# Side-chain changes in a minibinder against UreE

An exposed glutamate, next to a proline in a helical stretch, marked one end of the site on the urease accessory protein UreE from Cyanophyceae. From there the surface ran across isoleucines to a loop bearing aspartate and asparagine. All structures and binding outcomes described here were computed, not measured.

Target sequence: MDIVLTEKIDSHSLPNLSPEKIDLIIPLTADDRTRSRQRLELDNKHIVFLQLPRGTVLQNGDVLRSTTGQHLAQITAKPEPVLTVTTPDPFKLLQAAYHLGNRHVPLEITPTYLRLAFDPVLAHLLAHLGVAAQQEMLPFQPEAGAYGDHPNSHGSAHHAHG

Starting binder, 67 residues: MREREREERERERRLRARVAEESEKMKGSPDLEGEYKRIAALIMAQGYQELFREFKEEYLAEKRRRQ

Co-folded model of the target and the binder:
Amino acid sequence: MDIVLTEKIDSHSLPNLSPEKIDLIIPLTADDRTRSRQRLELDNKHIVFLQLPRGTVLQNGDVLRSTTGQHLAQITAKPEPVLTVTTPDPFKLLQAAYHLGNRHVPLEITPTYLRLAFDPVLAHLLAHLGVAAQQEMLPFQPEAGAYGDHPNSHGSAHHAHG
Amino acid sequence: MREREREERERERRLRARVAEESEKMKGSPDLEGEYKRIAALIMAQGYQELFREFKEEYLAEKRRRQ
């Protein structure tokens, strides 16, 4: 049974939506939430297609409607391997964010922690910087604003007169 | 990976047990919709479609019973 999700419901409408109207959950990692068109296999073996307008970036809690209108699906941030960085010294947290950003590492940034996709090399770097990093299976929502840094962009999208 | 499949089945089993416990608390609560939202979010965080469907049906049955 194939379900095609084509519409993101306006966020203004979500508070009025009866919660029992949601009949599907779509857990997606942070990277997968940037892919507006993809084929997914749910844990019950149902096949779901995302066919949203190009450039759509999904957030935890977004609700999608199927083409037929028969299904409403809620997007969730799928727990994934992460490193959560904490320190009692806020300045060290800022320094860690700087060094990780300089390496183009997608980061979830808060006043009290940083979070990044698990990488044993980065875990070693963080230890060298003197901050505590814990490996966890948690939702990951990296800092927005990476529209020019699409996951599939290798900097090879060039403007060529030719 | 059969080890990974065993771990996933055990995680689902623990979640199912927790949801069953929370569902009984929901049936005793005057705020049925609030409990549904809280428990549904627990299931949604783990992505288990069949458990979500089963729990939703339990909620709808309780909602009808209270009418």
């Amino acid at each position: 049974m194939d379900i095609v999700l084509t519409e993101k419901i306006d966020s203004h409408s979500l508070p009025n939506l009866s919660p029992e109207k949601i009949d599907l959950i779509i857990p997606l990692t942070a990277d997968d939430r940037t892919r507006s068109r993809q084929r997914l296999e749910l844990d019950n073996k149902h096949i779901v297609f995302l066919q949203l307008p190009r450039g759509t970036v999904l957030q935890n809690g977004d609700v999608l409607r199927s083409t037929t209108g028969q299904h409403l699906a809620q997007i969730t941030a799928k727990p994934e391997p992460v490193l959560t960085v904490t320190t009692p010294d806020p300045f060290k947290l800022l320094q860690a964010a700087y060094h990780l950003g300089n390496r183009h590492v997608p980061l979830e940034i808060t006043p009290t922690y940083l979070r990044l996709a698990f990488d044993p090399v980065l875990a070693h770097l963080l230890a060298h910087l003197g901050v505590a990093a814990q490996q966890e299976m948690l939702p990951f929502q990296p800092e927005a604003g990476a529209y020019g840094d699409h996951p599939n962009s290798h900097g090879s999208a060039h403007h060529a007169h030719g | 990976m059969r080890e990974r499949e065993r771990e996933e089945r055990e995680r689902e089993r623990r979640l199912r047990a927790r949801v069953a416990e929370e569902s009984e608390k929901m049936k005793g609560s005057p705020d049925l919709e609030g409990e549904y939202k809280r428990i549904a979010a627990l299931i949604m965080a783990q992505g288990y479609q069949e458990l979500f469907r089963e729990f939703k049906e339990e909620y709808l049955a309780e909602k009808r019973r209270r009418q």

In the starting model, binder helix 2 lay against target P19, E20, I22 and I25, while helix 3 stretched from target E20 to D43 and N44.

## 1. I43->L

Binder I43, in helix 2, only grazed target I25 and was changed to its isomer leucine. The design underperformed the start in silico, and it could not be placed reliably on the target. So faint a contact did not explain the result.

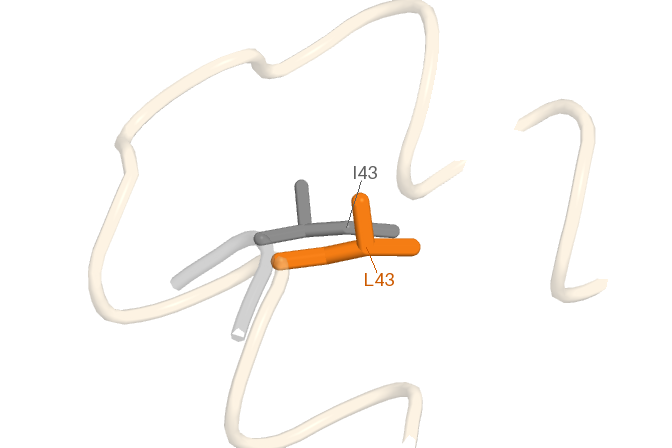
The I43->L change, with the old side chain gray and the new one orange; target residues, blue in close-ups, were too distant to be drawn here. In every panel, a dashed line is a polar contact in that particular model; a bond that most other predictions lack is treated as absent in the text.

## 2. M44->I

Isoleucine replaced binder M44 in helix 2, which had rested on target I22 and I25 and made a backbone hydrogen bond to T76. Computed binding went down. I44 touched target I25, Q74 and T76, while binder Q49 lost its contact with target L42 and its backbone bond to D43. The cost may have come from these rearrangements more than from isoleucine itself.

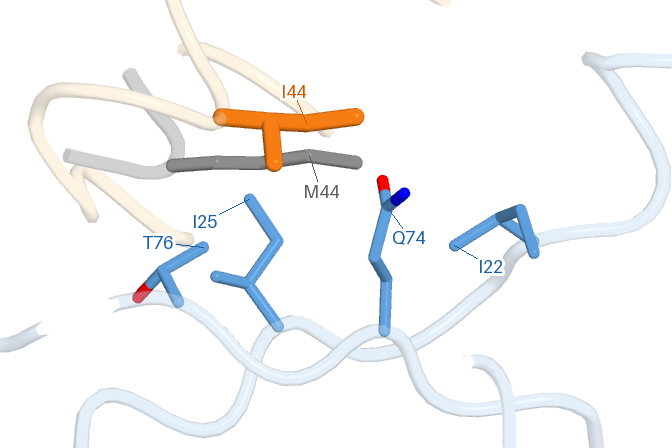
M44->I beside target I22, I25, Q74 and T76.

## 3. K56->V

Binder K56, in helix 3, lay against target E20 and hydrogen-bonded to the backbone of E20 and I22. Changing it to valine was predicted to impair binding severely. No dependable binding arrangement emerged, probably because the short, nonpolar side chain could not donate hydrogen bonds to those backbone carbonyls.

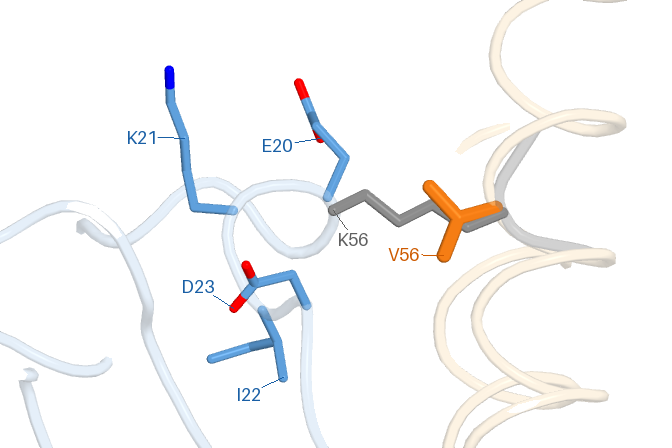
K56->V overlaid on the earlier pose, near target E20, I22 and D23.

## 4. E33->R, Q46->H and K56->R

In binder helix 2, E33 touched target P19 and Q46 had no lasting target contact; K56 held the target backbone at E20 and I22. With arginine at 33 and 56 and histidine at 46, the design outperformed the start in silico and became the best design so far.

R33 still touched target P19, and H46 found no steady partner. R56 bonded to the backbone of target E20 and lay against E20 and D23, while binder Q49 lost target L42. A more positive binder plausibly suited this acidic patch, but this design alone could not apportion the credit.

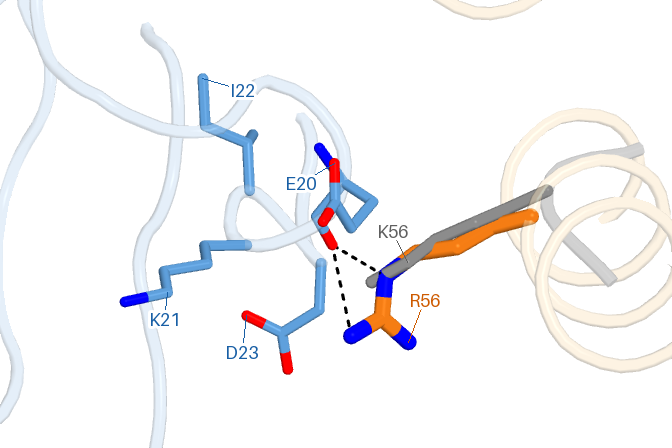
K56->R with target E20, K21, I22 and D23.

## 5. R33->F

Binder R33, resting on target P19, became phenylalanine. This underperformed the best design so far in silico. F33 kept the proline contact and binder Y59 gained a hydrogen bond to target E20, but binder Y36 and L60 came off target P19 and E20, respectively. The rigid ring may have disturbed the fit around that helix.

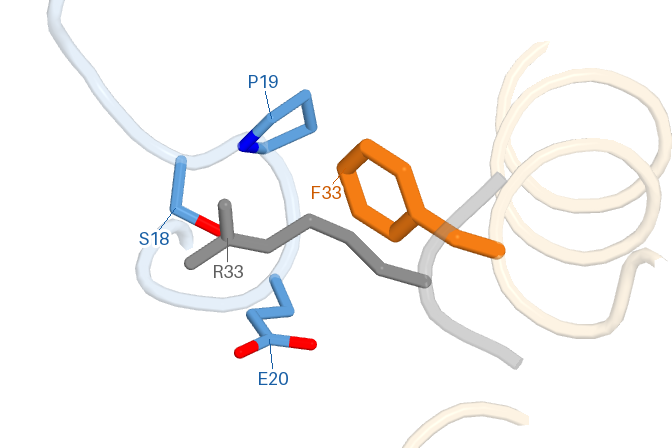
R33->F next to target S18, P19 and E20.

## 6. R56->K

Binder R56, which contacted target E20 and D23, was returned to lysine, with R33 and H46 retained. Computed binding fell. Lysine bonded to the backbone of target E20 and I22 but did not contact D23. This isolated a predicted advantage for arginine, perhaps because its broad guanidinium group reached toward the aspartate while still holding the backbone.

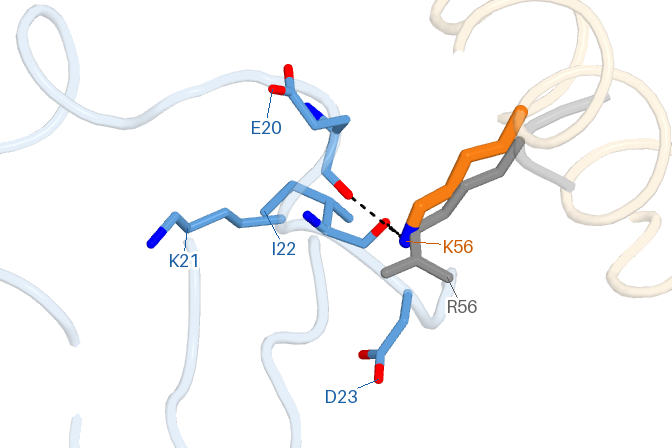
R56->K beside target E20, I22 and D23.

## 7. Y36->F, M44->Q and R56->Y

Before these changes, binder Y36 covered target P19 and E20, M44 met target I25 and Q74, and R56 engaged target E20 and D23. The combination was predicted to impair binding greatly, and the binder had no trustworthy placement. Losing a hydroxyl, putting an amide against isoleucine or removing a positive charge could each have contributed.

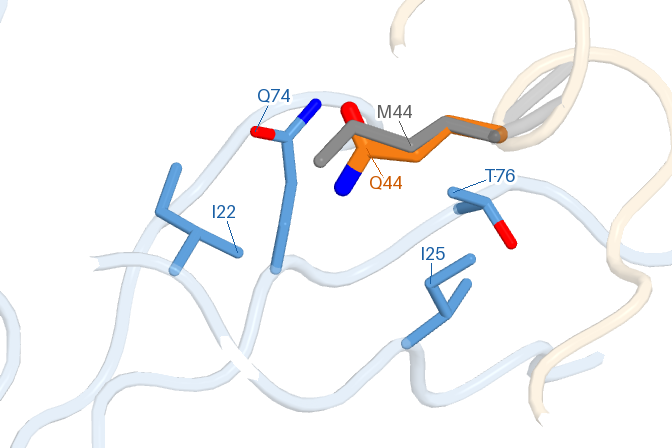
M44->Q overlaid on the earlier pose, with target I22, I25, Q74 and T76.

## 8. R56->P, Y59->F and L60->Y

These changes all fell in binder helix 3, where R56, Y59 and L60 surrounded target E20. Computed binding dropped steeply, leaving the pose unresolved. Proline was a likely culprit, since it disrupts helices and cannot donate hydrogen bonds, but its effect was not separated from the others.

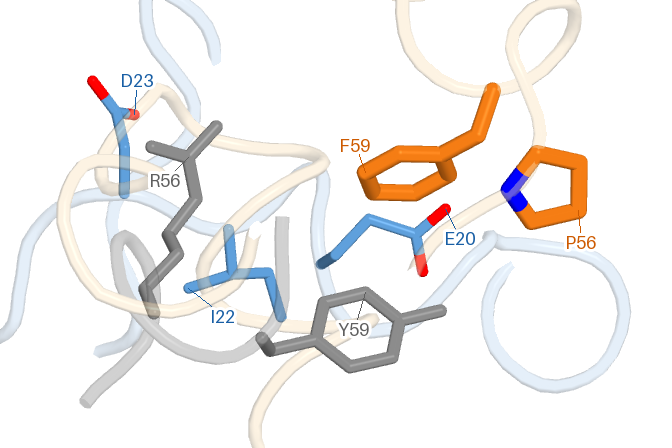
R56->P and Y59->F overlaid on the earlier pose, near target E20, I22 and D23.

## 9. Y48->K

Lysine replaced binder Y48, a residue in the loop between helices 2 and 3 that merely brushed target I25. The change was predicted to improve binding and was carried forward. K48 only skimmed target I25 and D43, while neighbouring binder Q49 traded packing against target D43 for L42 and N44. Attraction to the aspartate, or a resettled loop, may have helped.

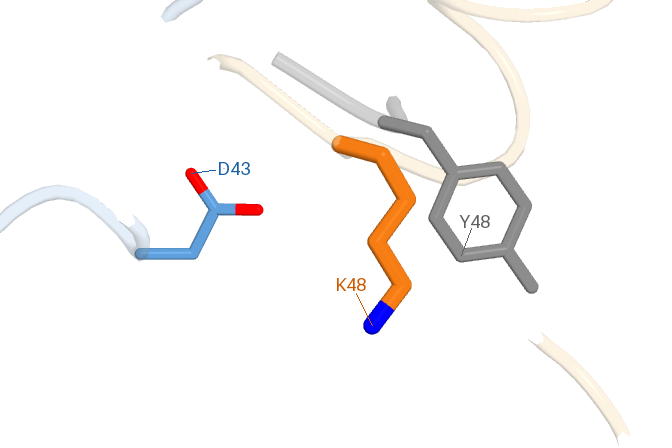
Y48->K near target D43.

## 10. R56->H

Binder R56, now bonded to the backbone of target E20 and I22 and lying against D23, became histidine. The design underperformed by a wide margin in silico. The binder adopted a different pose, with H56 against target Y98. Shorter and mostly uncharged, histidine probably could not secure the acidic end of the original site.

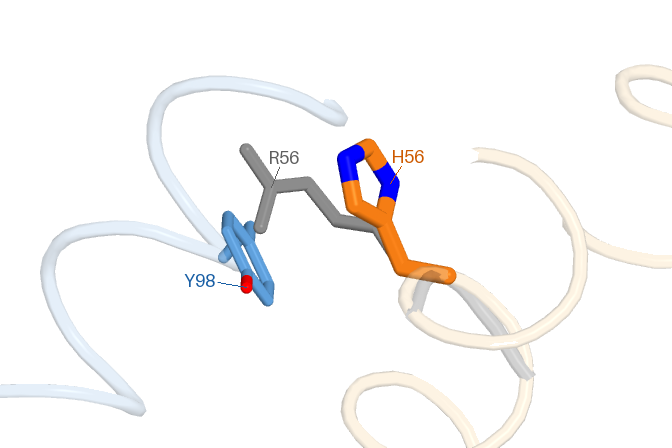
R56->H with target Y98, the old binder overlaid on the new pose.

## 11. Q49->N

Binder Q49, at the start of helix 3, hydrogen-bonded to the backbone of target D23 and I25, touched L24, L42 and N44, and bonded through its own backbone to D43. When it was shortened to asparagine, computed binding went up, giving a new best design so far.

N49 kept the bonds to target I25 and D43, lay against I25 and N44, and added a side-chain hydrogen bond to D43. The shorter amide apparently bridged strand and loop well enough to outweigh the contacts it gave up.

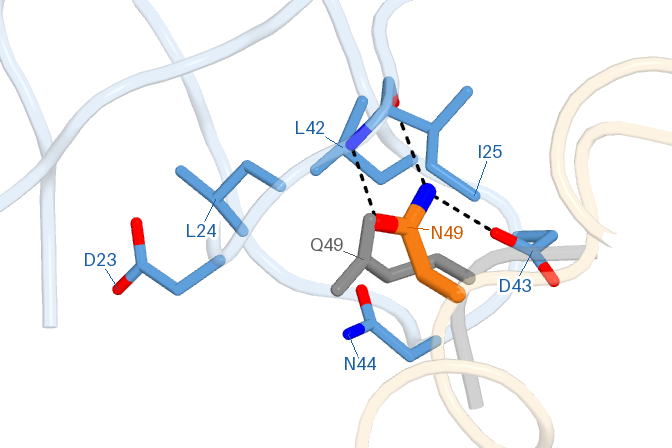
Q49->N among target D23, I25, L42, D43 and N44.

## 12. N49->D

Binder N49, linking target I25 and D43, was exchanged for the similarly shaped aspartate. A large loss of binding was predicted. The pose shifted, the bond to the I25 backbone disappeared, and D49 sat close to the negative charge of target D43, although it bonded to that residue's backbone. Repulsion and the missing amide donor were the likely causes.

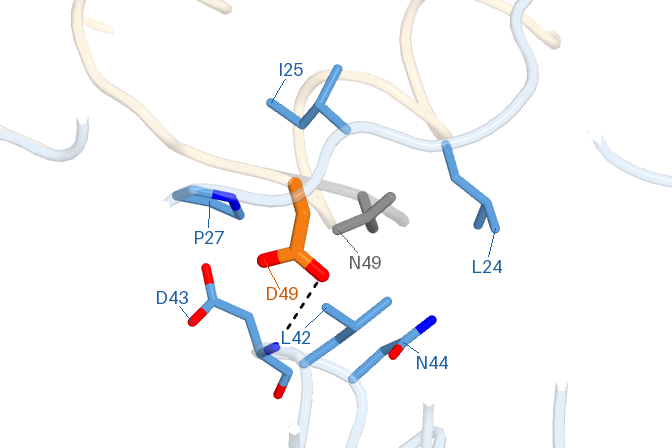
N49->D with target I25, L42, D43 and N44.

## 13. G47->I, K48->F and R56->K

In the binder loop, G47 lightly touched target I25, P27 and D43, and K48 brushed target I25 and D43; binder R56 held target E20 and D23. With all three changed, the design underperformed heavily in silico, and no convincing complex formed. Lysine at 56 had already been unfavourable alone, and the bulkier, less positive loop may have added to the cost.

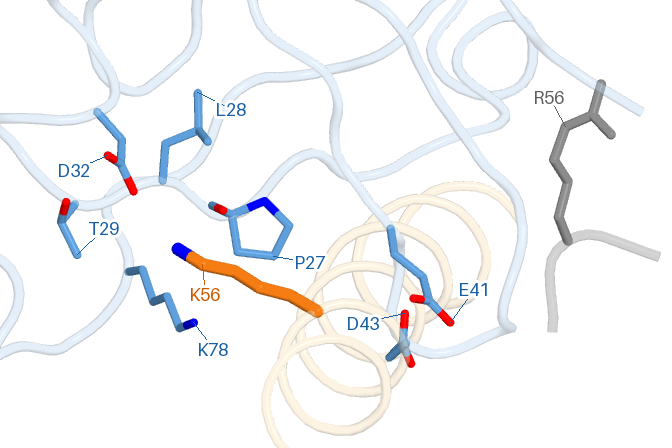
R56->K overlaid on the earlier pose, with target residues including P27, D32, E41 and D43.

## 14. M44->I

Isoleucine was tried again at binder M44, which by now touched target I25 and Q74. Computed binding was essentially unchanged, and methionine stayed. I44 made the same contacts. Unlike in design 2, there was no contact with target I22 or T76 to lose, which may explain the tolerance.

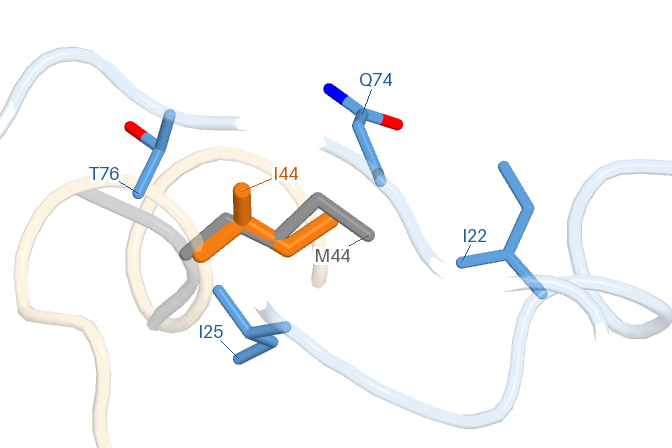
M44->I against target I22, I25, Q74 and T76.

## 15. Y36->L

Binder Y36, lying over target P19 and E20 from helix 2, became leucine. Computed binding went down sharply, although L36 touched the same residues. Target P19 lost binder R33 and gained A40. Target D23 lost its packing with binder F52 and R56, though R56 gained a salt bridge to it and a bond to the target I22 backbone. Aromatic rings stack well on proline, and leucine probably could not replace that flat surface.

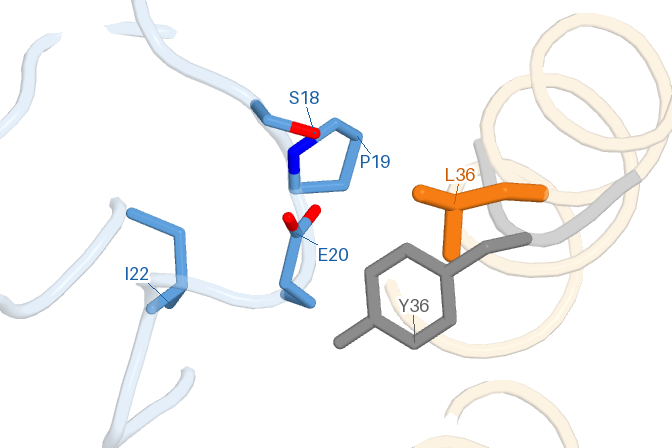
Y36->L beside target S18, P19, E20 and I22.

## 16. I43->W

Tryptophan replaced binder I43, still only in glancing contact with target I25. This was predicted to impair binding strongly. W43 was equally peripheral; binder N49 lost target N44, and binder R56 gained a bond to the backbone of target I22. These small shifts hardly explained the drop. Since leucine had also fared poorly, isoleucine may have supported the binder's own packing.

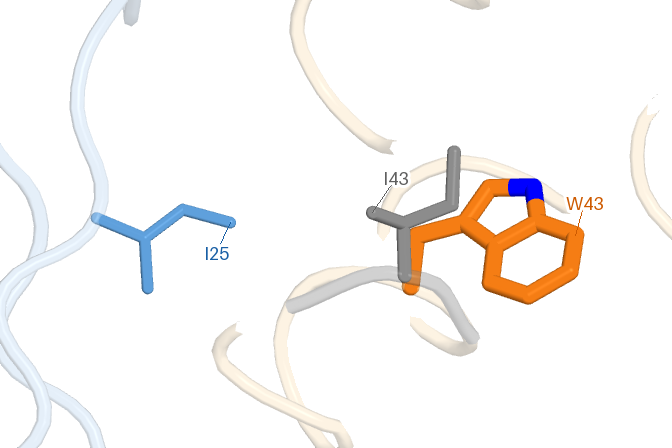
I43->W near target I25.

## 17. G47->E

Binder G47, at the fringe of target I25, P27 and D43, was changed to glutamate. The design greatly underperformed the best design so far in silico. E47 reached target P27 and K78, but binder N49 lost its side-chain bond to target D43 and its contact with N44. Glycine probably allowed a turn that positioned N49, and extra negative charge near D43 may also have hurt.

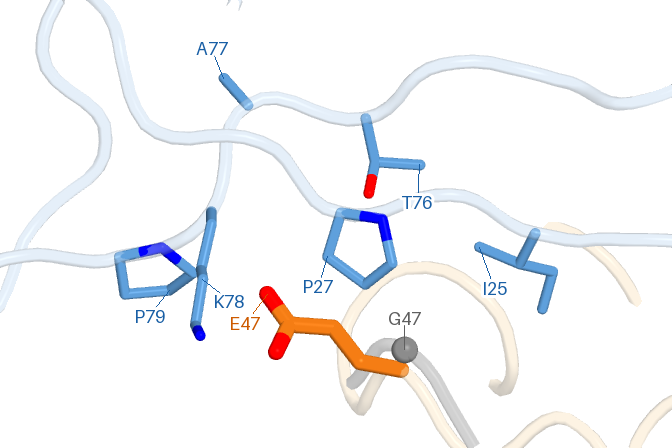
G47->E with target I25, P27, T76 and K78.

## The final design and what the target favoured

Design 11 was the best overall and far outperformed the start in silico. It carried E33->R, Q46->H, Y48->K, Q49->N and K56->R.

Final sequence: MREREREERERERRLRARVAEESEKMKGSPDLRGEYKRIAALIMAHGKNELFREFREEYLAEKRRRQ

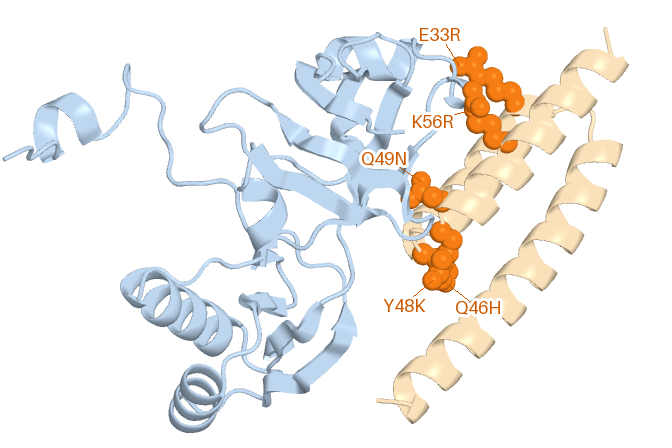
The whole final complex, with the target pale blue, the binder pale orange and side chains that differ from the start as orange spheres.

The predictions favoured hydrogen-bond donors at both ends of the site. At binder position 56, arginine held the target E20 backbone and reached D23, doing better than lysine and much better than histidine; valine fell far short of lysine. At position 49, a short neutral amide best connected target I25 and D43.

Around these anchors, the models preferred tyrosine to leucine at binder position 36, over target P19, and arginine to phenylalanine at 33. Position 44 supplied a hydrophobic side chain against target I25, with methionine more dependable than isoleucine. Binder F52 covered target I22, D23 and I25, while binder Y59, L60 and a salt-bridging K63 surrounded target E20, though none of these was tested alone.

Near the binder's turn, the predictions favoured keeping I43 and G47 and placing lysine at 48, despite their faint target contacts. They argued against added bulk at 43 and against acidic side chains at 47 or 49, close to target D43.